# Fitting a nanobody to an HMA domain-containing protein

How can one binder satisfy charged, polar and oily groups lying side by side? This site on an HMA domain-containing protein from Bacteroidota combines helices bearing carboxylates, amides and a phenylalanine with a neighbouring strand. Covering polar groups strips away their water, a cost that new interactions must repay.

Every structure and binding outcome here is computed, not measured.

Target: MKRLILIMLICITNLAFGQINNKKIETVKIQTSAICDMCEDLIVQQNLAFEKGVRYAEMDLKTGVLTVNYRKDKTSVSHLRSLISSLGYRADSVKADSLAYENLHFCCKKPFEDEK

Starting nanobody: QVQLQESGGGLVQAGGSLRLSCAASGRTFSTYNMGWFRQAPGKEREFVAAIFSISGGTKYVDSVKGRFTISRDNSKNTVYLEMNSLKPEDTAVYYCGAFTRVYRYEEWLNAADYWGQGTQVTVSS

Backbone model:
Amino acid sequence: MKRLILIMLICITNLAFGQINNKKIETVKIQTSAICDMCEDLIVQQNLAFEKGVRYAEMDLKTGVLTVNYRKDKTSVSHLRSLISSLGYRADSVKADSLAYENLHFCCKKPFEDEK
Amino acid sequence: QVQLQESGGGLVQAGGSLRLSCAASGRTFSTYNMGWFRQAPGKEREFVAAIFSISGGTKYVDSVKGRFTISRDNSKNTVYLEMNSLKPEDTAVYYCGAFTRVYRYEEWLNAADYWGQGTQVTVSS
């Protein structure tokens, strides 16, 4: 609470210094092709947890839907989708990188994916 | 709960090596992601290395890649940090941390569920 109020006050005063992107915090849901806990481990634990600007991320393995809370001045939904794609997973309309997909653990490439 | 105890710190000359250990007691160790962090005087705690329970994958901060190796031995409930080619800049208190898979608060992963007490590493020039 106090940090959000301070951030708002800082944004107002920073108009005198020319610019600062609004430090808005947003939450986005991204549909991914993740299907198992190995997928969550790679996407969330190994990557999103270390991504600058990501405050938290949680994946619903039943649906493959990833929820990300992030700082808009540090990252973007477009960047998050590209990151997920680079790991070998579809992210909304962004297709998985083919080479990365081929290098995934076999449980992440099972032919019984829900999108069938 | 999980209790973590670091050991293996000490004074070493630049270029030297140390092996840190973090012994876990209490609950099942193998289900946690484990990490090493460090804090130098006057600086914020920083991530050093992590090892992930599901995949066994590892991650390192750029400044230690190729010099440090994290590993775990689930039969001994212990995580290790092999530190080679040590530099004075590596001088810090090293902390072991255990993480659930649920969620992160910040990009620096200061949200470990359990922390050790720390072990001092001092690298002399």

Numbering runs sequentially along each chain, not by an antibody scheme. Replacements are in the nanobody: position 33 lies in binding loop CDR1, 52–59 in CDR2 and 101–109 in CDR3. Each candidate is compared with its parent, the best design so far.

## Arg101 to Gln, Glu107 to Asn

Is this pair affinity-enhancing, affinity-reducing or affinity-neutral?

Prediction: Roughly neutral, so the parent stays. Gln101 trades arginine's salt bridge with target Glu40 for a hydrogen bond to the backbone of target Ala57, which may compensate. Neither residue at 107 makes lasting contact.

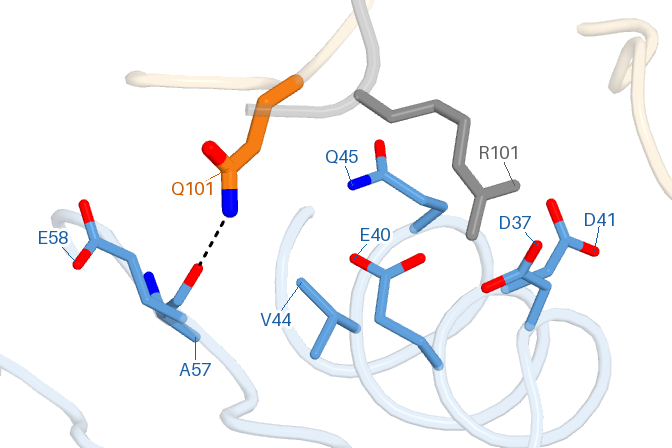
Arg101 to Gln near target Glu40 and Ala57, with the old side chain gray, the new orange and the target blue. Each close-up shows one of several predicted models, with close polar atoms joined by dashes; the text follows the consensus of the predictions, so the two can differ.

## Phe52 to Pro, Glu106 to Asp

How would you describe their impact on binding?

Prediction: Negative, most likely. The parent's Phe52 lies against target Gln45, Gln46 and Phe50, while Glu106 only grazes the strand region. No reliable pose emerges, but proline plausibly covers less surface and constrains CDR2.

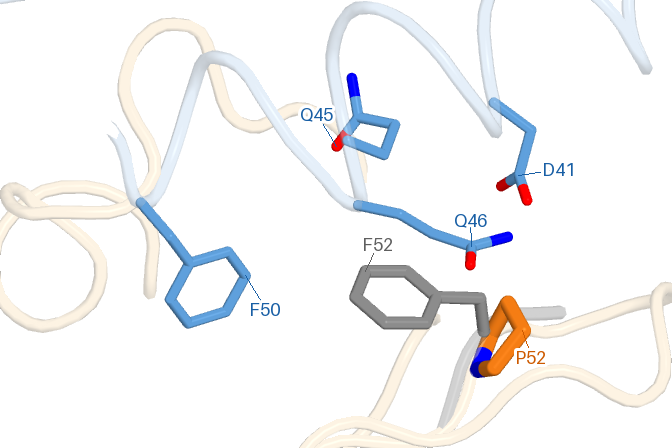
Phe52 to Pro, overlaid on the parent's pose, near target Gln45, Gln46 and Phe50.

## Gly57 to Ser, Glu106 to Tyr

Good or bad for binding?

Prediction: Good, and this becomes the parent. Ser57, like glycine, just brushes target Gln46. Tyr106 rests against target Arg55, which glutamate hardly reached. Aromatic rings suit arginine's flat charged group, making tyrosine the likelier contributor, though neither replacement is tested alone.

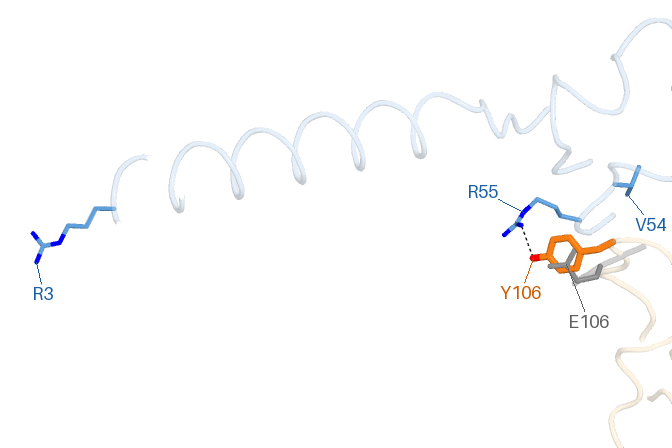
Glu106 to Tyr beside target Val54 and Arg55.

## Phe52 to Leu, Val102 to Leu, Leu109 to Asp

Does this candidate lose affinity?

Prediction: Yes, heavily, and its placement is uncertain. In the parent, Phe52 and Leu109 both contact target Phe50, and Val102 makes a backbone hydrogen bond to target Gln45. Losing a ring and adding charge near that oily patch could both hurt.

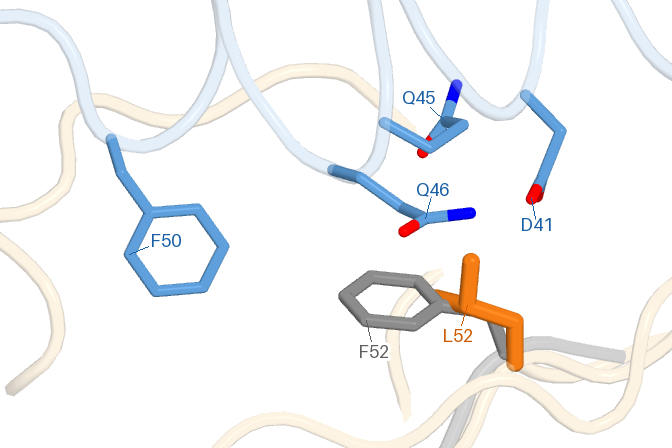
Phe52 to Leu, overlaid on the parent's pose, near target Gln46 and Phe50.

## Phe52 to Met, Leu109 to Ala

Where does this pair fall: enhancing, reducing or neutral?

Prediction: Strongly affinity-reducing, with no dependable pose. Both of these contacts with target Phe50 change again, now without added charge. Flexible methionine and small alanine are hydrophobic, so shape and size probably matter too.

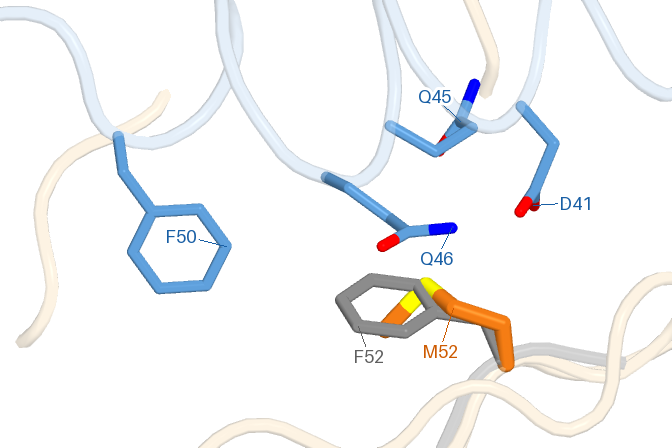
Phe52 to Met, overlaid on the parent's pose, near target Gln45 and Phe50.

## Tyr103 to Phe, Arg104 to Gly, Leu109 to Val

What is their impact on binding?

Prediction: Very negative, most likely. Phe103 keeps the backbone hydrogen bond with target Ala57, while its packing moves from target Ala57 and Glu58 to Tyr56. Gly104 gives up arginine's contact with that tyrosine, and Val109 no longer reaches target Phe50. These losses seem to outweigh new contacts from binder Lys59 and Tyr105.

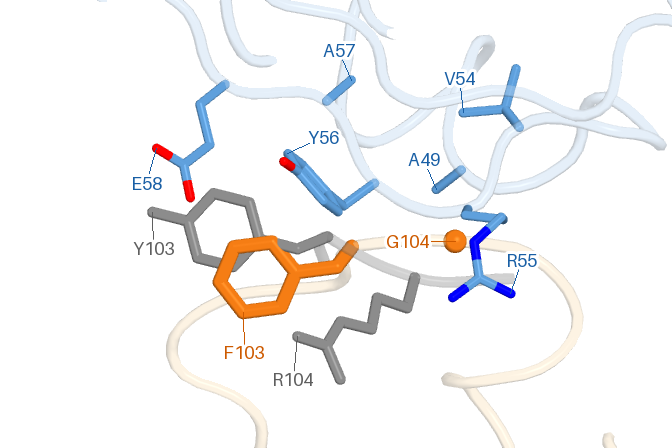
Tyr103 to Phe and Arg104 to Gly along target Arg55, Tyr56 and Ala57.

## Lys59 to Trp, Arg101 to Asn, Tyr106 to Ser

Are these good or bad for binding?

Prediction: Very bad, and the complex cannot be modelled reliably. The parent's Lys59 bonds to the backbone of target Gln46 and touches Phe50. Bulky tryptophan may not fit there, Asn101 cannot form the salt bridge to target Glu40, and Ser106 lacks the ring that meets target Arg55.

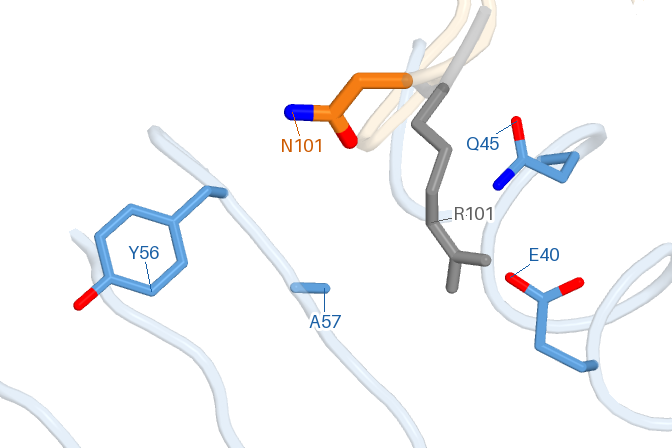
Arg101 to Asn, overlaid on the parent's pose, near target Glu40 and Gln45.

## Asn33 to Gly, Ile54 to Leu, Val102 to Leu

Is affinity lost here?

Prediction: Yes, a great deal, with no trustworthy pose. The parent's Asn33 and Val102 both hydrogen-bond to target Gln45, while Ile54 covers target Asp37, Met38 and Asp41. Glycine removes the amide, and Leu102 might disturb the backbone bond, but their effects cannot be separated.

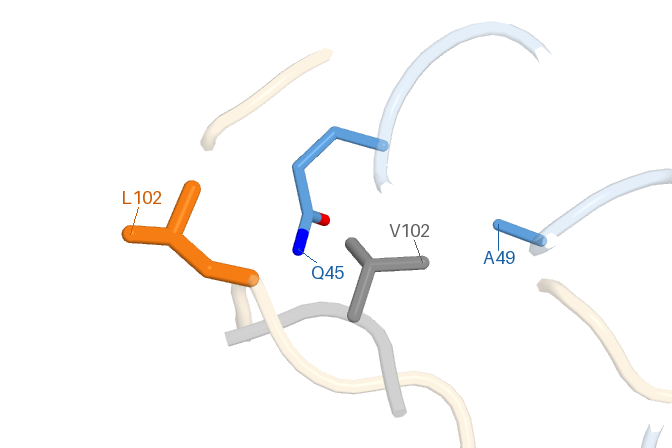
Val102 to Leu near target Gln45 and Ala49.

## Asn33 to Ser, Tyr105 to Val

Would you call this pair enhancing, reducing or neutral?

Prediction: Affinity-reducing. Ser33 loses the hydrogen bond to target Gln45, probably because it is shorter. Val105 still touches target Ala49 but loses the backbone pairing with target Arg55. Either loss could matter.

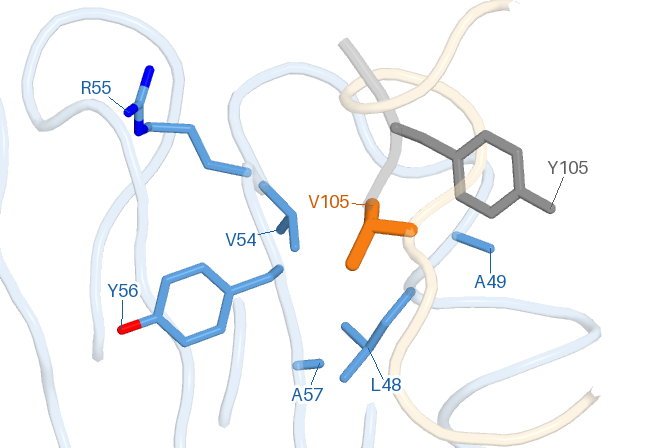
Tyr105 to Val near target Ala49 and Arg55, with the parent overlaid on the new pose.

## Phe52 to Glu, Arg101 to Glu

How do these affect binding?

Prediction: Very negatively, most likely. No clear pose is found, but Glu101 would face target Glu40 with a like charge, and Glu52 would put a carboxylate where a ring meets target Phe50.

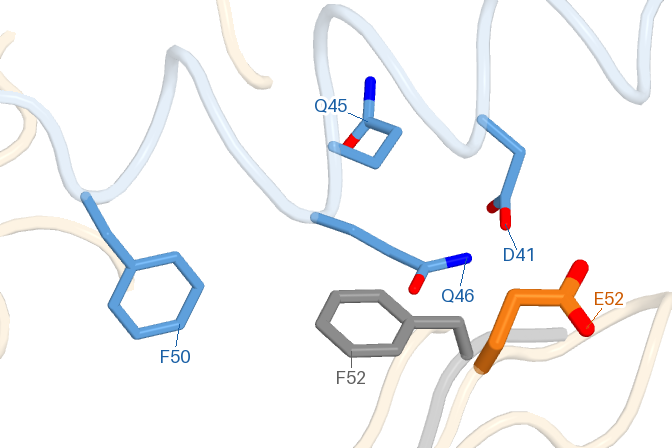
Phe52 to Glu, overlaid on the parent's pose, near target Asp41 and Phe50.

## Ile54 to Leu, Tyr105 to Gly, Trp108 to Tyr

Is this combination good or bad for binding?

Prediction: Good, and it becomes the parent. Leu54 keeps isoleucine's contacts. Gly105 gives up target Ala49 but retains the backbone bond to Arg55. Tyr108 reaches target Gly53, Val54 and Arg55, where tryptophan has no lasting contact.

Binder Tyr106 now pairs with the backbone of target Ala49 and meets Phe50, and binder Glu107 bonds to the backbone of target Gly53, although binder Arg104 leaves target Tyr56. Glycine's flexibility may permit this rearrangement.

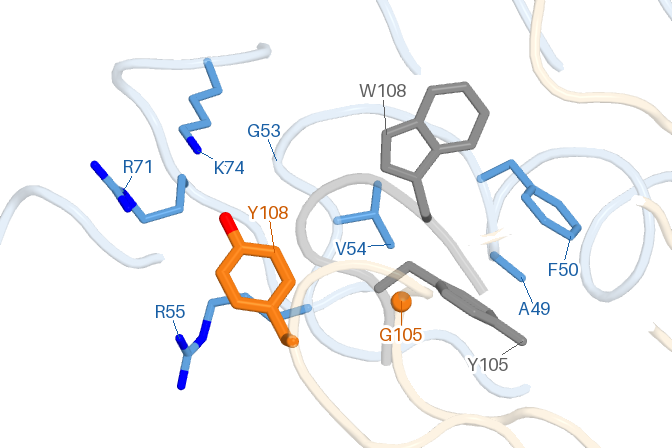
Tyr105 to Gly and Trp108 to Tyr near target Ala49, Gly53, Val54 and Arg55.

## Arg101 to Gln, Tyr103 to Glu, Tyr106 to Ser

Does this candidate give up affinity?

Prediction: Yes, a large amount. Gln101 loses the salt bridge to target Glu40, this time without a substitute bond. Glu103 keeps its backbone pairing but abandons target Tyr56 and brings negative charge near target Glu58. These changes apparently outweigh Ser106's added hydrogen bonds to the backbone of target Glu51 and Val54.

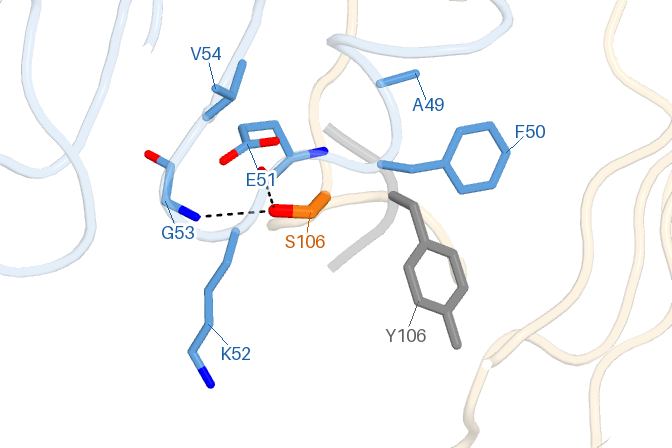
Tyr106 to Ser near target Ala49, Phe50, Glu51 and Val54.

## Lys59 to Asp, Arg101 to Ile, Tyr108 to Lys

Are these enhancing, reducing or neutral for affinity?

Prediction: Strongly reducing, leaving the pose unresolved. Asp59 cannot donate lysine's hydrogen bond to target Gln46, Ile101 offers target Glu40 no charge, and Lys108 could repel target Arg55.

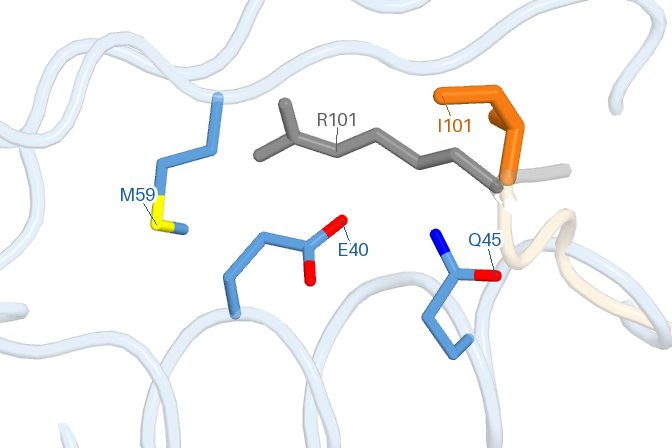
Arg101 to Ile, overlaid on the parent's pose, near target Glu40 and Gln45.

## Ser55 to Gly, Tyr103 to Asn

What impact does this pair have?

Prediction: A large negative one, most likely, with no convincing pose. Gly55 lacks the hydroxyl that bonds to target Asp41 and Gln46. Asn103 lacks the ring lying against target Tyr56 and Glu58. Both sides of the site probably suffer.

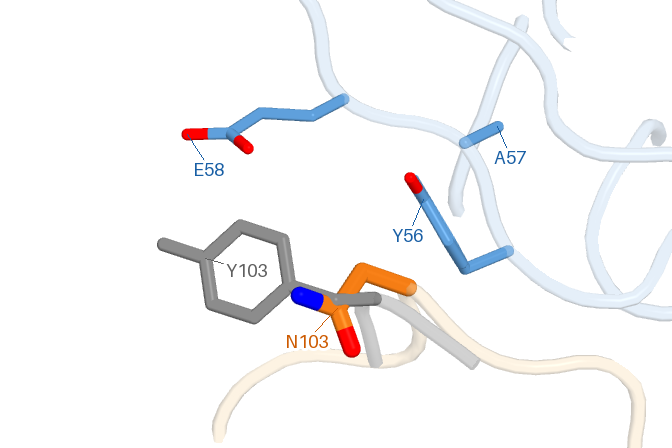
Tyr103 to Asn beside target Tyr56, Ala57 and Glu58.

## Lys59 to His, Tyr106 to Arg, Tyr108 to Phe

Good for binding, or bad?

Prediction: Very bad, and the binder cannot be placed with confidence. His59 may fall short of target Gln46, Arg106 replaces a ring at target Phe50 with charge, and Phe108 drops a hydroxyl near target Gly53. Which matters most is unclear.

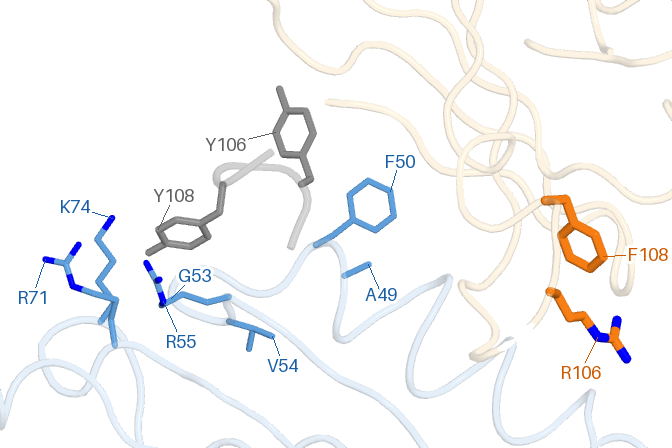
Tyr106 to Arg and Tyr108 to Phe, overlaid on the parent's pose, near target Phe50 and Arg55.

## Gly105 to Val, Tyr106 to Asp

Does affinity fall?

Prediction: Yes. The pose shifts, and both new residues merely skim target Arg55. Backbone pairing with target Ala49, Arg55 and Ala57 disappears, as does Tyr106's contact with target Phe50. Both candidates with Val105 lose the Arg55 bond, suggesting that branching near the backbone fits poorly here.

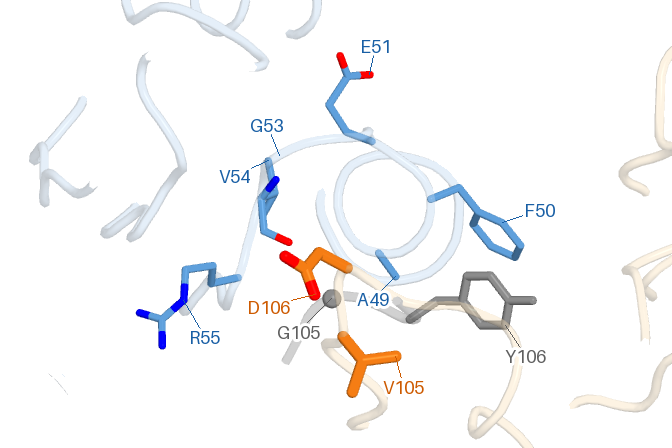
Gly105 to Val and Tyr106 to Asp near target Ala49, Phe50 and Arg55.

## Phe52 to Leu, Arg101 to Lys, Tyr108 to Asn

Which category fits: enhancing, reducing or neutral?

Prediction: Strongly affinity-reducing, with no credible pose. Lys101 preserves the charge that pairs with target Glu40, though with less reach. Losing the rings that meet target Phe50 (binder 52) and Val54 (binder 108) may cost more.

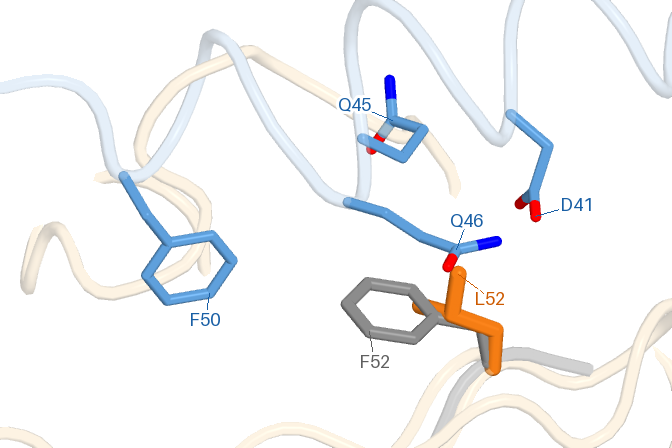
Phe52 to Leu, overlaid on the parent's pose, near target Gln45, Gln46 and Phe50.

## Tyr103 to Phe, Glu107 to Arg, Leu109 to Glu

How would you describe their effect on binding?

Prediction: Positive, most likely, and all are kept. Phe103 trades its backbone bond and target Glu58 contact for broad packing against target Val44, Ala49 and Val54 through Ala57, an oilier setting that plausibly suits a ring without a hydroxyl. Its earlier, poorer showing comes with different companion replacements.

Arg107 leaves target Gly53, takes over Tyr106's backbone bond with target Ala49 and leans on Phe50. Binder Arg101 gains a salt bridge to target Asp41, while binder Tyr108 leaves target Arg55. Position 109 stays clear of the target before and after.

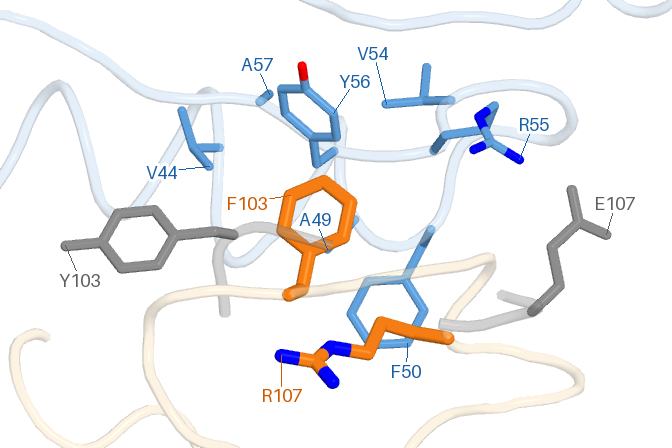
Tyr103 to Phe and Glu107 to Arg near target Val44, Ala49, Phe50 and Tyr56.

## What the predictions favor

The last candidate is the best overall. It carries Leu54, Ser57, Phe103, Gly105, Tyr106, Arg107, Tyr108 and Glu109, and is predicted to bind far better than the start, with moderate confidence in its interface.

Final nanobody: QVQLQESGGGLVQAGGSLRLSCAASGRTFSTYNMGWFRQAPGKEREFVAAIFSLSGSTKYVDSVKGRFTISRDNSKNTVYLEMNSLKPEDTAVYYCGAFTRVFRGYRYENAADYWGQGTQVTVSS

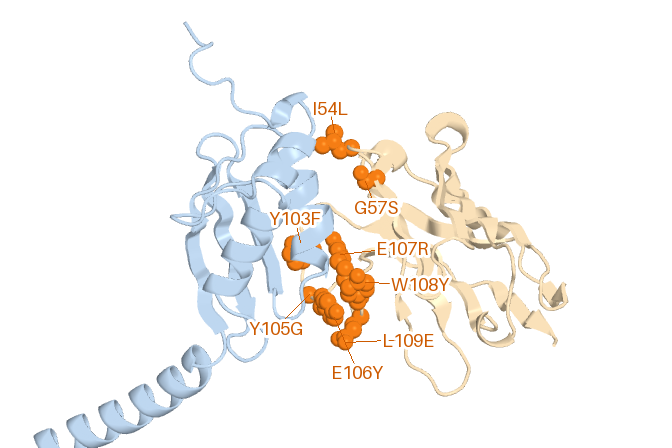
The final complex, with the target pale blue, the binder pale orange and changed side chains as orange spheres.

Around target Phe50, the predictions favor rings and long side chains: binder Phe47 in the framework, Phe52, Lys59, Tyr106, Arg107 and Tyr108. Target Asp37 through Gln46 suit a hydrophobic residue at binder 54, hydrogen bonding from Asn33 and Ser55, and positive charge from Arg101, although glutamine is tolerated there once. The target strand suits an aromatic residue at binder 103, contact from Arg104, and backbone pairing through glycine or tyrosine at 105.

The predictions disfavor replacing binder Phe52, Lys59 or Tyr106, putting valine at 105, and placing carboxylates opposite target Glu40 or Glu58. Because every candidate combines replacements, these single-position preferences remain inferences.